Target, the chemotaxis protein CheW from Pseudobutyrivibrio: MSNLVVSNSNAGNEKQYIIFKLNEELYGIDIMKINTIIMMPEITDVPLSPDYVEGMISLRGNVIPIINLHKRFNYGDDNITNNSRIIVFNHTEDDQIGIIVDSVNEVTVIADENIELPSPFVKKEDSFISGVGKQDENLISILDVDLLVDEDILAEKIA

Starting design, a 73-residue minibinder: NEEEEEEDETLKLLAIIVIVYAVKQGASEDEIEDLIDALVEKLLKLTDMSEEDLRKKFEEAYKLALAYEAKNQ

Predicted starting complex, target first:
Amino acid sequence: MSNLVVSNSNAGNEKQYIIFKLNEELYGIDIMKINTIIMMPEITDVPLSPDYVEGMISLRGNVIPIINLHKRFNYGDDNITNNSRIIVFNHTEDDQIGIIVDSVNEVTVIADENIELPSPFVKKEDSFISGVGKQDENLISILDVDLLVDEDILAEKIA
Amino acid sequence: NEEEEEEDETLKLLAIIVIVYAVKQGASEDEIEDLIDALVEKLLKLTDMSEEDLRKKFEEAYKLALAYEAKNQ
């Protein structure tokens, strides 16, 4: 059985994830990436931006671009409700980005051995997922927040 | 880590996202100038930054976007 040694059986590491919902699906973000979680504020429109950029907010003097995950994932349904939240995360050392999610559920611990790599047949809109965690009977898609802005837009910053 | 430097870094990301995207979508120089005017107007209401500092940030993003496009043409 060629897959018997693929398991991360010696991994003692585990991480905490903030669990949130998007279209009733569970997602997780490494809590170390999170700056804060806020109630939905008024979002200032930004013209000529990518359609997944909902706009911007000012938070404690910082201007933060806000991504609408429904639009980013091409779900088509933008159902902002009283349960909606913005998760603000640190994109790089000093950059902050917010994402709109349907609800924030809990913080949970997922051992690295319980996270599998996503299928190579993952659809393009799922390319932001770095792994799939299993907790009890739930599948949790681990979001890599650093991939949410198109790479070809950010290439200028790297150069 | 002065407070002003932190605003610069966060605004830089916003500026890159908006300006680079507009350039990649084929926005003309005039359209970029109109975009910067609109962004500055909105940001003067949201931040304590001066108009001069705001314009400088977006103009820097525009110069970067043009230089990158020239290298990859």

The site on CheW included a largely hydrophobic patch formed by Val46, Pro47, Leu48, Pro50, Met56, Val63, Pro65 and Ile97. It was bordered by polar residues such as Asn62, Asp95 and Gln96, and by a helix running from Asp152 to Lys157. The binder laid its first helix across this surface, its second helix met the region around CheW Thr44 and Met56, and its third reached the target's helix.

All structures and binding outcomes here were computed, and none was measured in an experiment. Each variant was compared with the baseline, meaning the best design up to that point.

## Variant 1: L39R and L43R

Together, L39R and L43R greatly reduced predicted binding. Both positions lay on the binder's second helix, where Leu43 had packed against CheW Met56 and Val63, and Leu39 had only grazed Val46 and Pro47. With the arginines in place, the complex could not be modelled reliably. Long, charged side chains probably suited this greasy surface poorly, although the pairing hid how much each contributed.

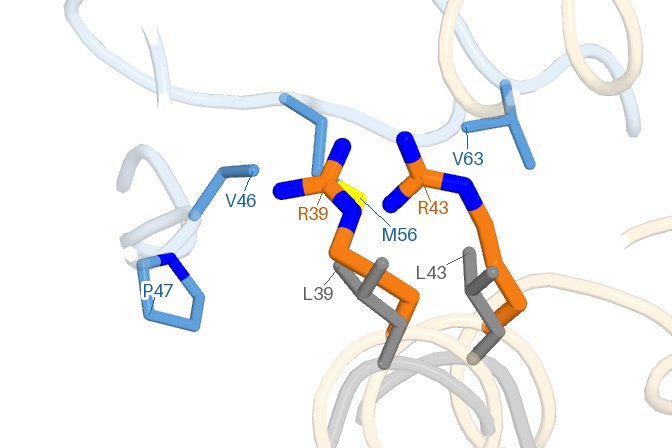
L39R and L43R laid onto the earlier design's pose near CheW Val46, Pro47, Met56 and Val63, with old side chains in gray, new ones in orange and target residues in blue. Each close-up shows one of several predicted models, with close polar atoms joined by dashes; the text counts only contacts that most of the models share.

## Variant 2: L46F

L46F was predicted to diminish binding. Leu46, on the binder's second helix, had rested on CheW Thr44 and Met56 and made a backbone hydrogen bond to Ser58. Phenylalanine kept that packing and extended it to Ile57, Ser58 and Val63, but the hydrogen bond disappeared. The bulkier ring may have shifted the backbone enough to break it, a cost that the wider contact did not repay.

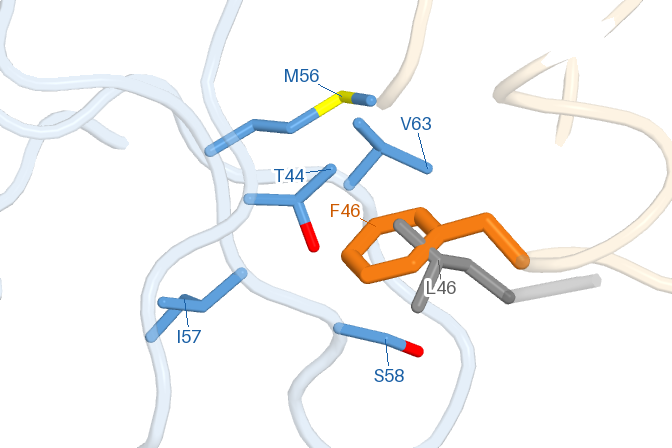
L46F beside CheW Thr44, Met56, Ile57, Ser58 and Val63.

## Variant 3: T10Q

Predicted binding improved with T10Q. Thr10, early in the binder's first helix, had touched only CheW Asn62. Glutamine packed against Asn62, Val63 and Gln96, and hydrogen-bonded to the backbones of the latter two. Its longer side chain apparently carried an amide to main-chain groups that threonine could not reach.

Elsewhere, binder Glu6 gained a hydrogen bond to CheW Asn62 and binder Leu13 reached Lys157, while binder Leu11, Leu14 and Ile17 lost contact with Val63, Pro65 and Pro50, respectively. T10Q became part of the baseline.

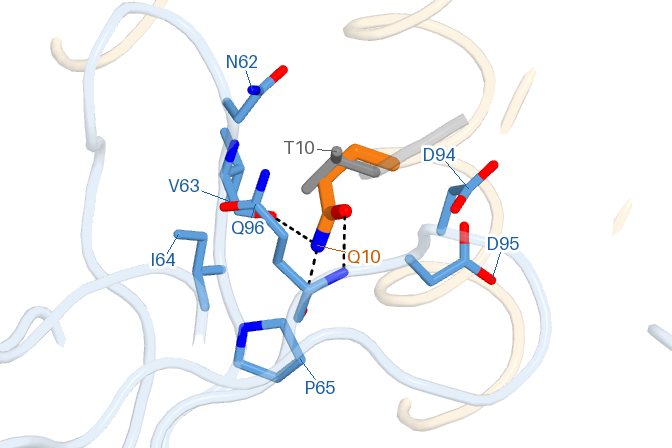
T10Q among CheW Asn62, Val63, Pro65 and Gln96.

## Variant 4: L13F

L13F was predicted to boost binding. On the binder's first helix, Leu13 had lain against CheW Pro65, Asp95, Ile97 and Lys157. Phenylalanine retained all of these and added Leu154, while the neighboring binder Leu14 picked up Val63 and Pro65. The likely explanation was a partly hydrophobic hollow with room to spare, which the ring filled more completely. This mutation was carried forward.

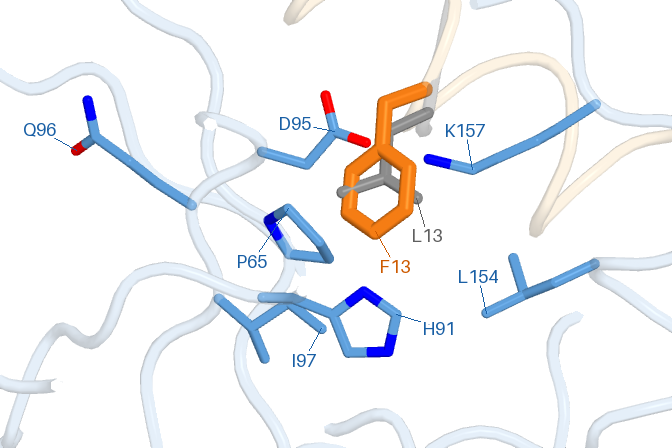
L13F surrounded by CheW Pro65, His91, Asp95, Ile97, Leu154 and Lys157.

## Variant 5: I16L

With I16L, predicted binding was reduced. Either side chain at this position on the binder's first helix packed against CheW Lys157, and binder Phe13 even gained a contact with His91. The contacts therefore did not explain the loss. Isoleucine branches closer to the backbone than leucine does, and that shape may simply have fitted better.

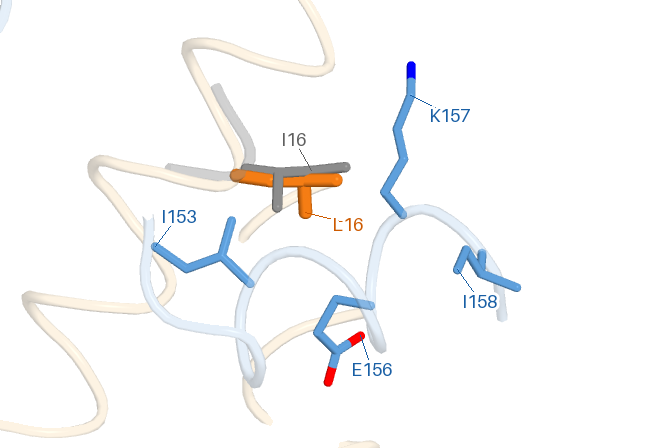
I16L next to CheW Ile153, Glu156 and Lys157.

## Variant 6: E6R and Y21H

The combination of E6R and Y21H improved predicted binding. Both mutations lay in the binder's first helix. Glu6 had hydrogen-bonded to CheW Asn62 and Gln96, whereas arginine only brushed Asn62. His21 kept the tyrosine's contacts with CheW Ser49, Pro50 and Ile153 but gave up Leu48, and binder Ile17 regained Pro50.

The smaller ring may have let the helix settle against Pro50, and a positive charge may have helped near the target's Asp94 and Asp95. Neither mutation was tested alone, so neither could take the credit. Both entered the baseline.

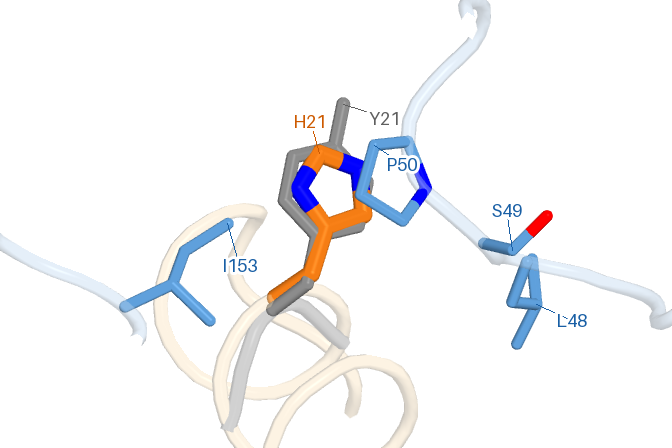
Y21H against CheW Leu48, Ser49, Pro50 and Ile153.

## Variant 7: L43E

L43E sharply reduced predicted binding. The binder's Leu43 had covered CheW Met56 and Val63, and glutamate left the model without a dependable binding position. Burying a carboxylate against nonpolar side chains strips away its water without supplying a partner. Taken with the earlier variant containing Arg43, this suggested that the spot needed a hydrophobic residue and disfavored charge of either sign.

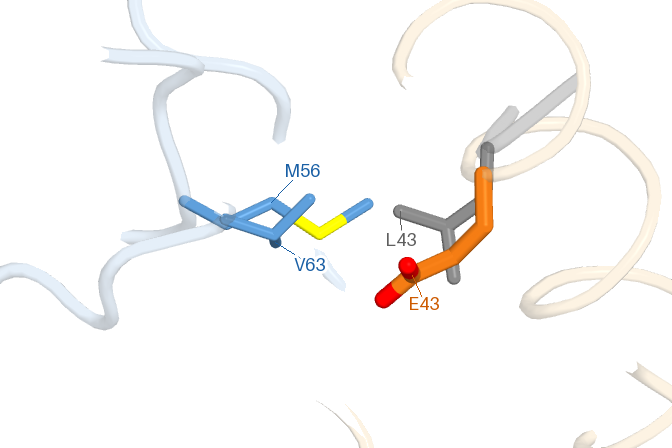
L43E facing CheW Met56 and Val63.

## Variant 8: K24P

Predicted binding fell steeply with K24P. Lys24, toward the end of the binder's first helix, had packed against CheW Asp152, and the proline variant gave no trustworthy complex. Proline lacks the backbone NH needed for helical hydrogen bonding, so it may have distorted the main binding helix. It also removed a positive charge beside an acidic target residue, and the two effects could not be separated.

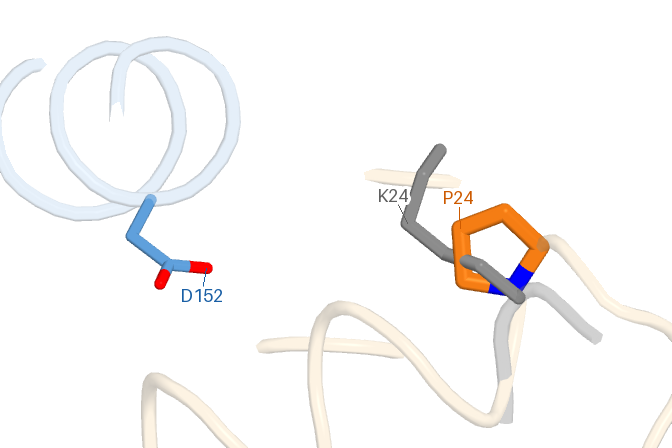
K24P near CheW Asp152.

## Variant 9: L64M

L64M left predicted binding essentially unchanged. Leu64, on the binder's third helix, made only glancing contact with CheW Glu156, and methionine did the same. Exchanging similar nonpolar side chains at the fringe of the interface apparently mattered little. The baseline kept leucine.

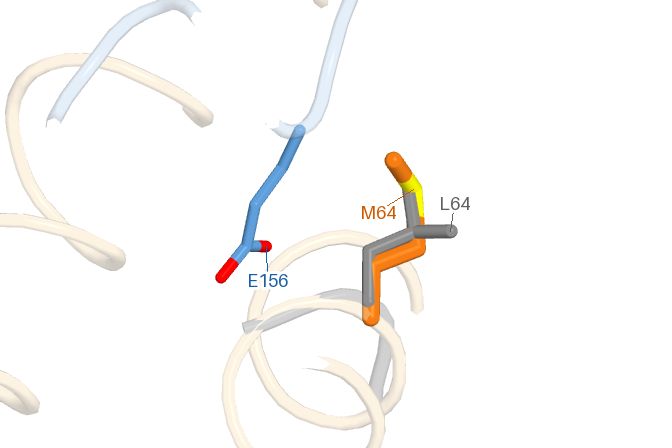
L64M near CheW Glu156.

## Variant 10: L14I

L14I was predicted to diminish binding greatly. Leu14, on the binder's first helix, had nestled among CheW Met56, Val63 and Pro65. Isoleucine held Val63 and Pro65 and touched Ile64, but lost Met56. Binder Gln10 also stopped packing on Asn62 and Val63.

New contacts from the second helix, a hydrogen bond from binder Lys42 to the backbone of CheW Asp45 and packing of binder Leu46 on Ser58, did not compensate. Since leucine and isoleucine are equal in size, the result pointed to a strict shape requirement in the middle of the patch.

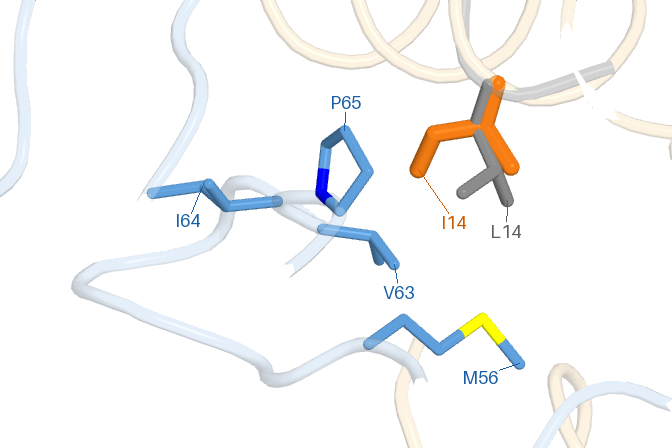
L14I among CheW Met56, Val63, Ile64 and Pro65.

## Variant 11: R6F and Q10Y

Introducing R6F and Q10Y brought a large reduction in predicted binding. Binder Arg6 had lightly touched CheW Asn62, while Phe6 found no stable partner. Tyr10 packed only on Asn62, losing glutamine's packing and hydrogen bonds with Val63 and Gln96. Binder Glu7 also came away from CheW Gly61, and binder Leu39 from Val46.

Losing those hydrogen bonds was a plausible cause, because a rigid ring cannot reproduce glutamine's amide geometry. The change at position 6 could have contributed as well.

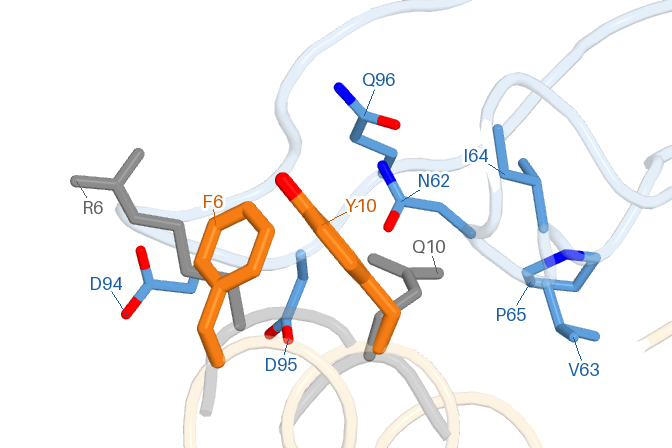
R6F and Q10Y, with CheW Asn62, Val63, Asp94, Asp95 and Gln96.

## Variant 12: Y68W

Predicted binding was about the same after Y68W. Tyr68, on the binder's third helix, had rested on CheW Ala155 and Glu156. Tryptophan touched only Glu156, and binder Val20 lost its own contact with that residue. This edge of the site seemed to tolerate a larger ring without rewarding it, and tyrosine stayed in the baseline.

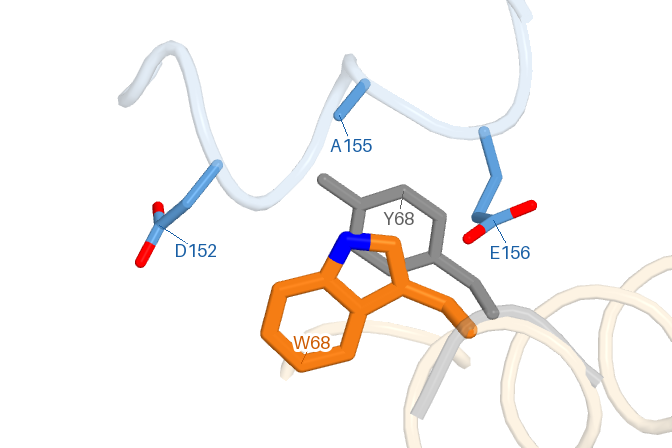
Y68W beside CheW Asp152, Ala155 and Glu156.

## Variant 13: I17M and L46S

I17M combined with L46S was predicted to diminish binding severely. In the binder's first helix, Met17 kept isoleucine's contacts with CheW Pro65 and Val149 but traded Pro50 for Ile153. In the second, Ser46 merely skimmed CheW Ser58, giving up leucine's packing on Thr44 and Met56 and the backbone hydrogen bond.

Binder Leu14 also lost Met56 and binder His21 lost Ile153, although binder Ile16 gained Glu156. Uncovering the hydrophobic Met56 was probably costly, but the blame could not be assigned to either mutation alone.

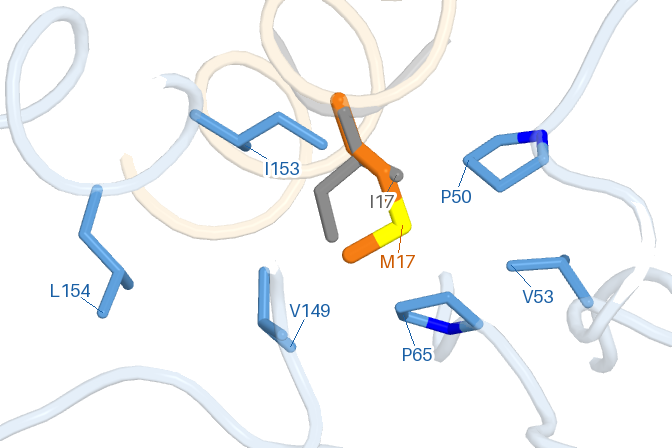
I17M among CheW Pro50, Pro65, Val149 and Ile153.

## Variant 14: L14Q and I16V

Predicted binding was greatly reduced by L14Q and I16V. Binder Leu14 had contacted CheW Met56, Val63 and Pro65, and binder Ile16 had leaned on Lys157. No convincing bound arrangement emerged for the variant. A polar amide in the hydrophobic center was the likelier problem, given that even isoleucine had fared badly there. Position 16 had also been sensitive, however, so the shorter valine may have added to the loss.

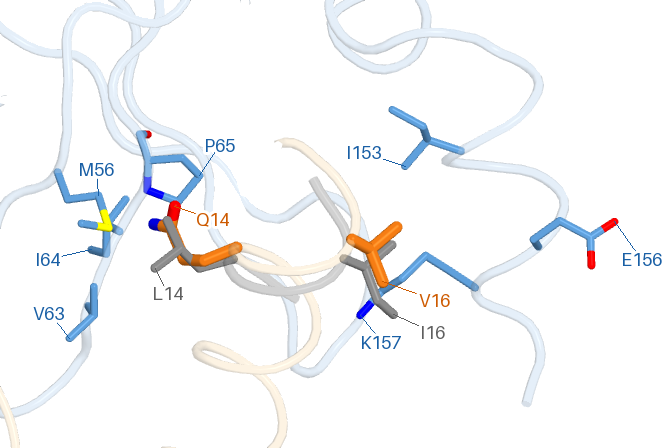
L14Q and I16V, with CheW Met56, Val63, Pro65, Ile153 and Lys157.

## Variant 15: A38I

A38I made no appreciable difference to predicted binding. Ala38, on the binder's second helix, had scarcely reached CheW Pro47, whereas isoleucine packed against it. The added contact was perhaps too peripheral to count for much, and the mutation was not kept.

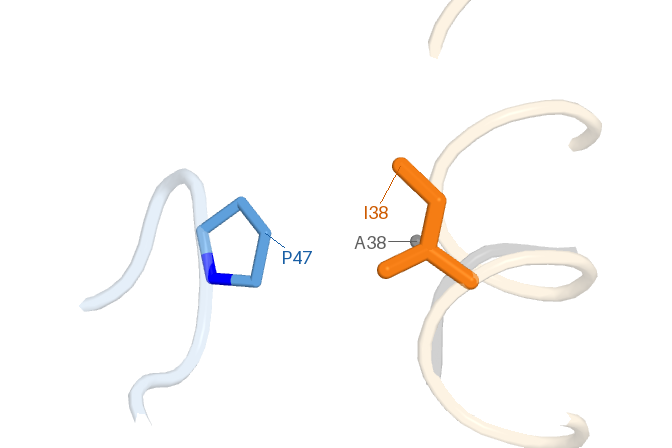
A38I next to CheW Pro47.

## Variant 16: V18K

A large drop in predicted binding followed V18K. Val18, on the binder's first helix, had sat against CheW Val46, and with lysine the binder could not be placed on the target with confidence. A long, charged side chain probably found neither space nor a polar partner where a compact hydrophobic one had fitted.

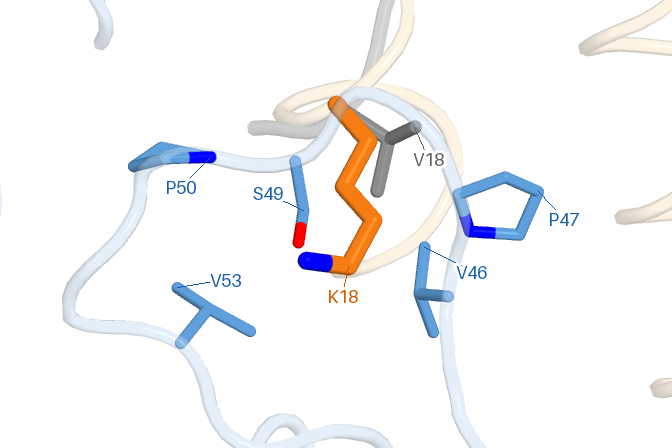
V18K laid onto the earlier design's pose near CheW Val46, Pro47, Pro50 and Val53.

## Variant 17: R6L

R6L reduced predicted binding. Leucine, like arginine, made only slight contact with CheW Asn62, but farther along the binder's first helix Phe13 lost its packing on Lys157. Direct contacts at position 6 offered little explanation. Arginine may have provided a longer-range attraction to acidic target residues such as Asp94, or simply suited an exposed position better than leucine did.

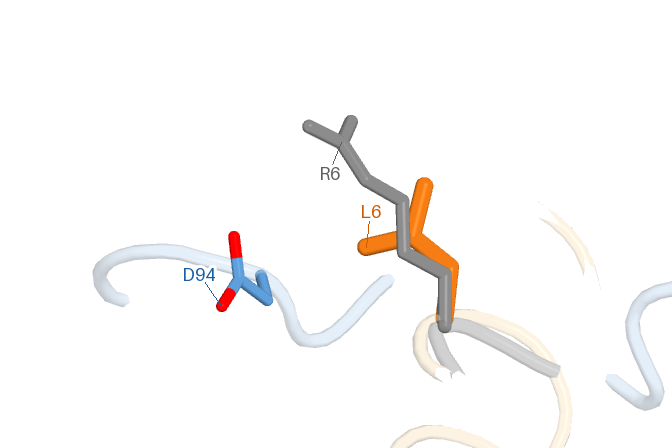
R6L near CheW Asp94.

## The final design and what CheW wants

The best design was variant 6, which carried E6R, T10Q, L13F and Y21H. Its predicted binding was greatly improved over the start, and its interface was modelled with confidence.

Final sequence: NEEEEREDEQLKFLAIIVIVHAVKQGASEDEIEDLIDALVEKLLKLTDMSEEDLRKKFEEAYKLALAYEAKNQ

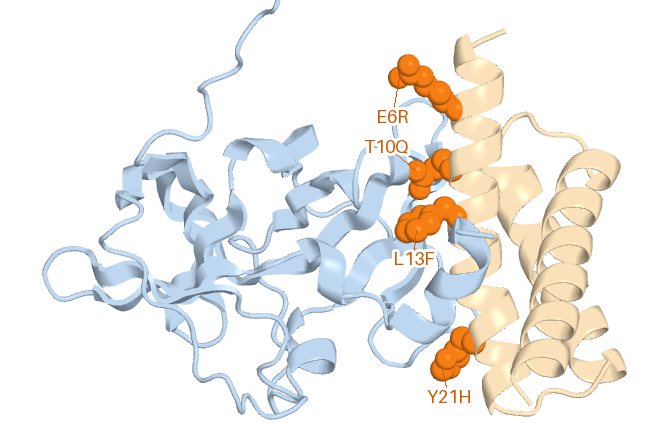
The final complex, with CheW in pale blue, the binder in pale orange and side chains that differ from the start as orange spheres.

The predictions favored a closely fitted hydrophobic core. Binder Leu14 and Leu43 covered CheW Met56 and Val63, Val18 met Val46, and Ile17 lay against Pro50, Pro65 and Val149. Binder position 13 did better with phenylalanine than leucine in the hollow by CheW Ile97 and Leu154. Position 46 did best with leucine, which combined packing with a backbone hydrogen bond to CheW Ser58.

Around that core, the predictions favored glutamine at binder position 10 for its hydrogen bonds to the target's backbone, and isoleucine over leucine at 16. Arg6 and His21 were favored as a pair, with arginine also preferred to leucine at 6. The substitutions tried at 38, 64 and 68 offered no gain.

The changes to avoid, by these predictions, were charge at binder positions 18 and 43, proline in place of Lys24 in the first helix, and departures from leucine at 14, even one as modest as isoleucine.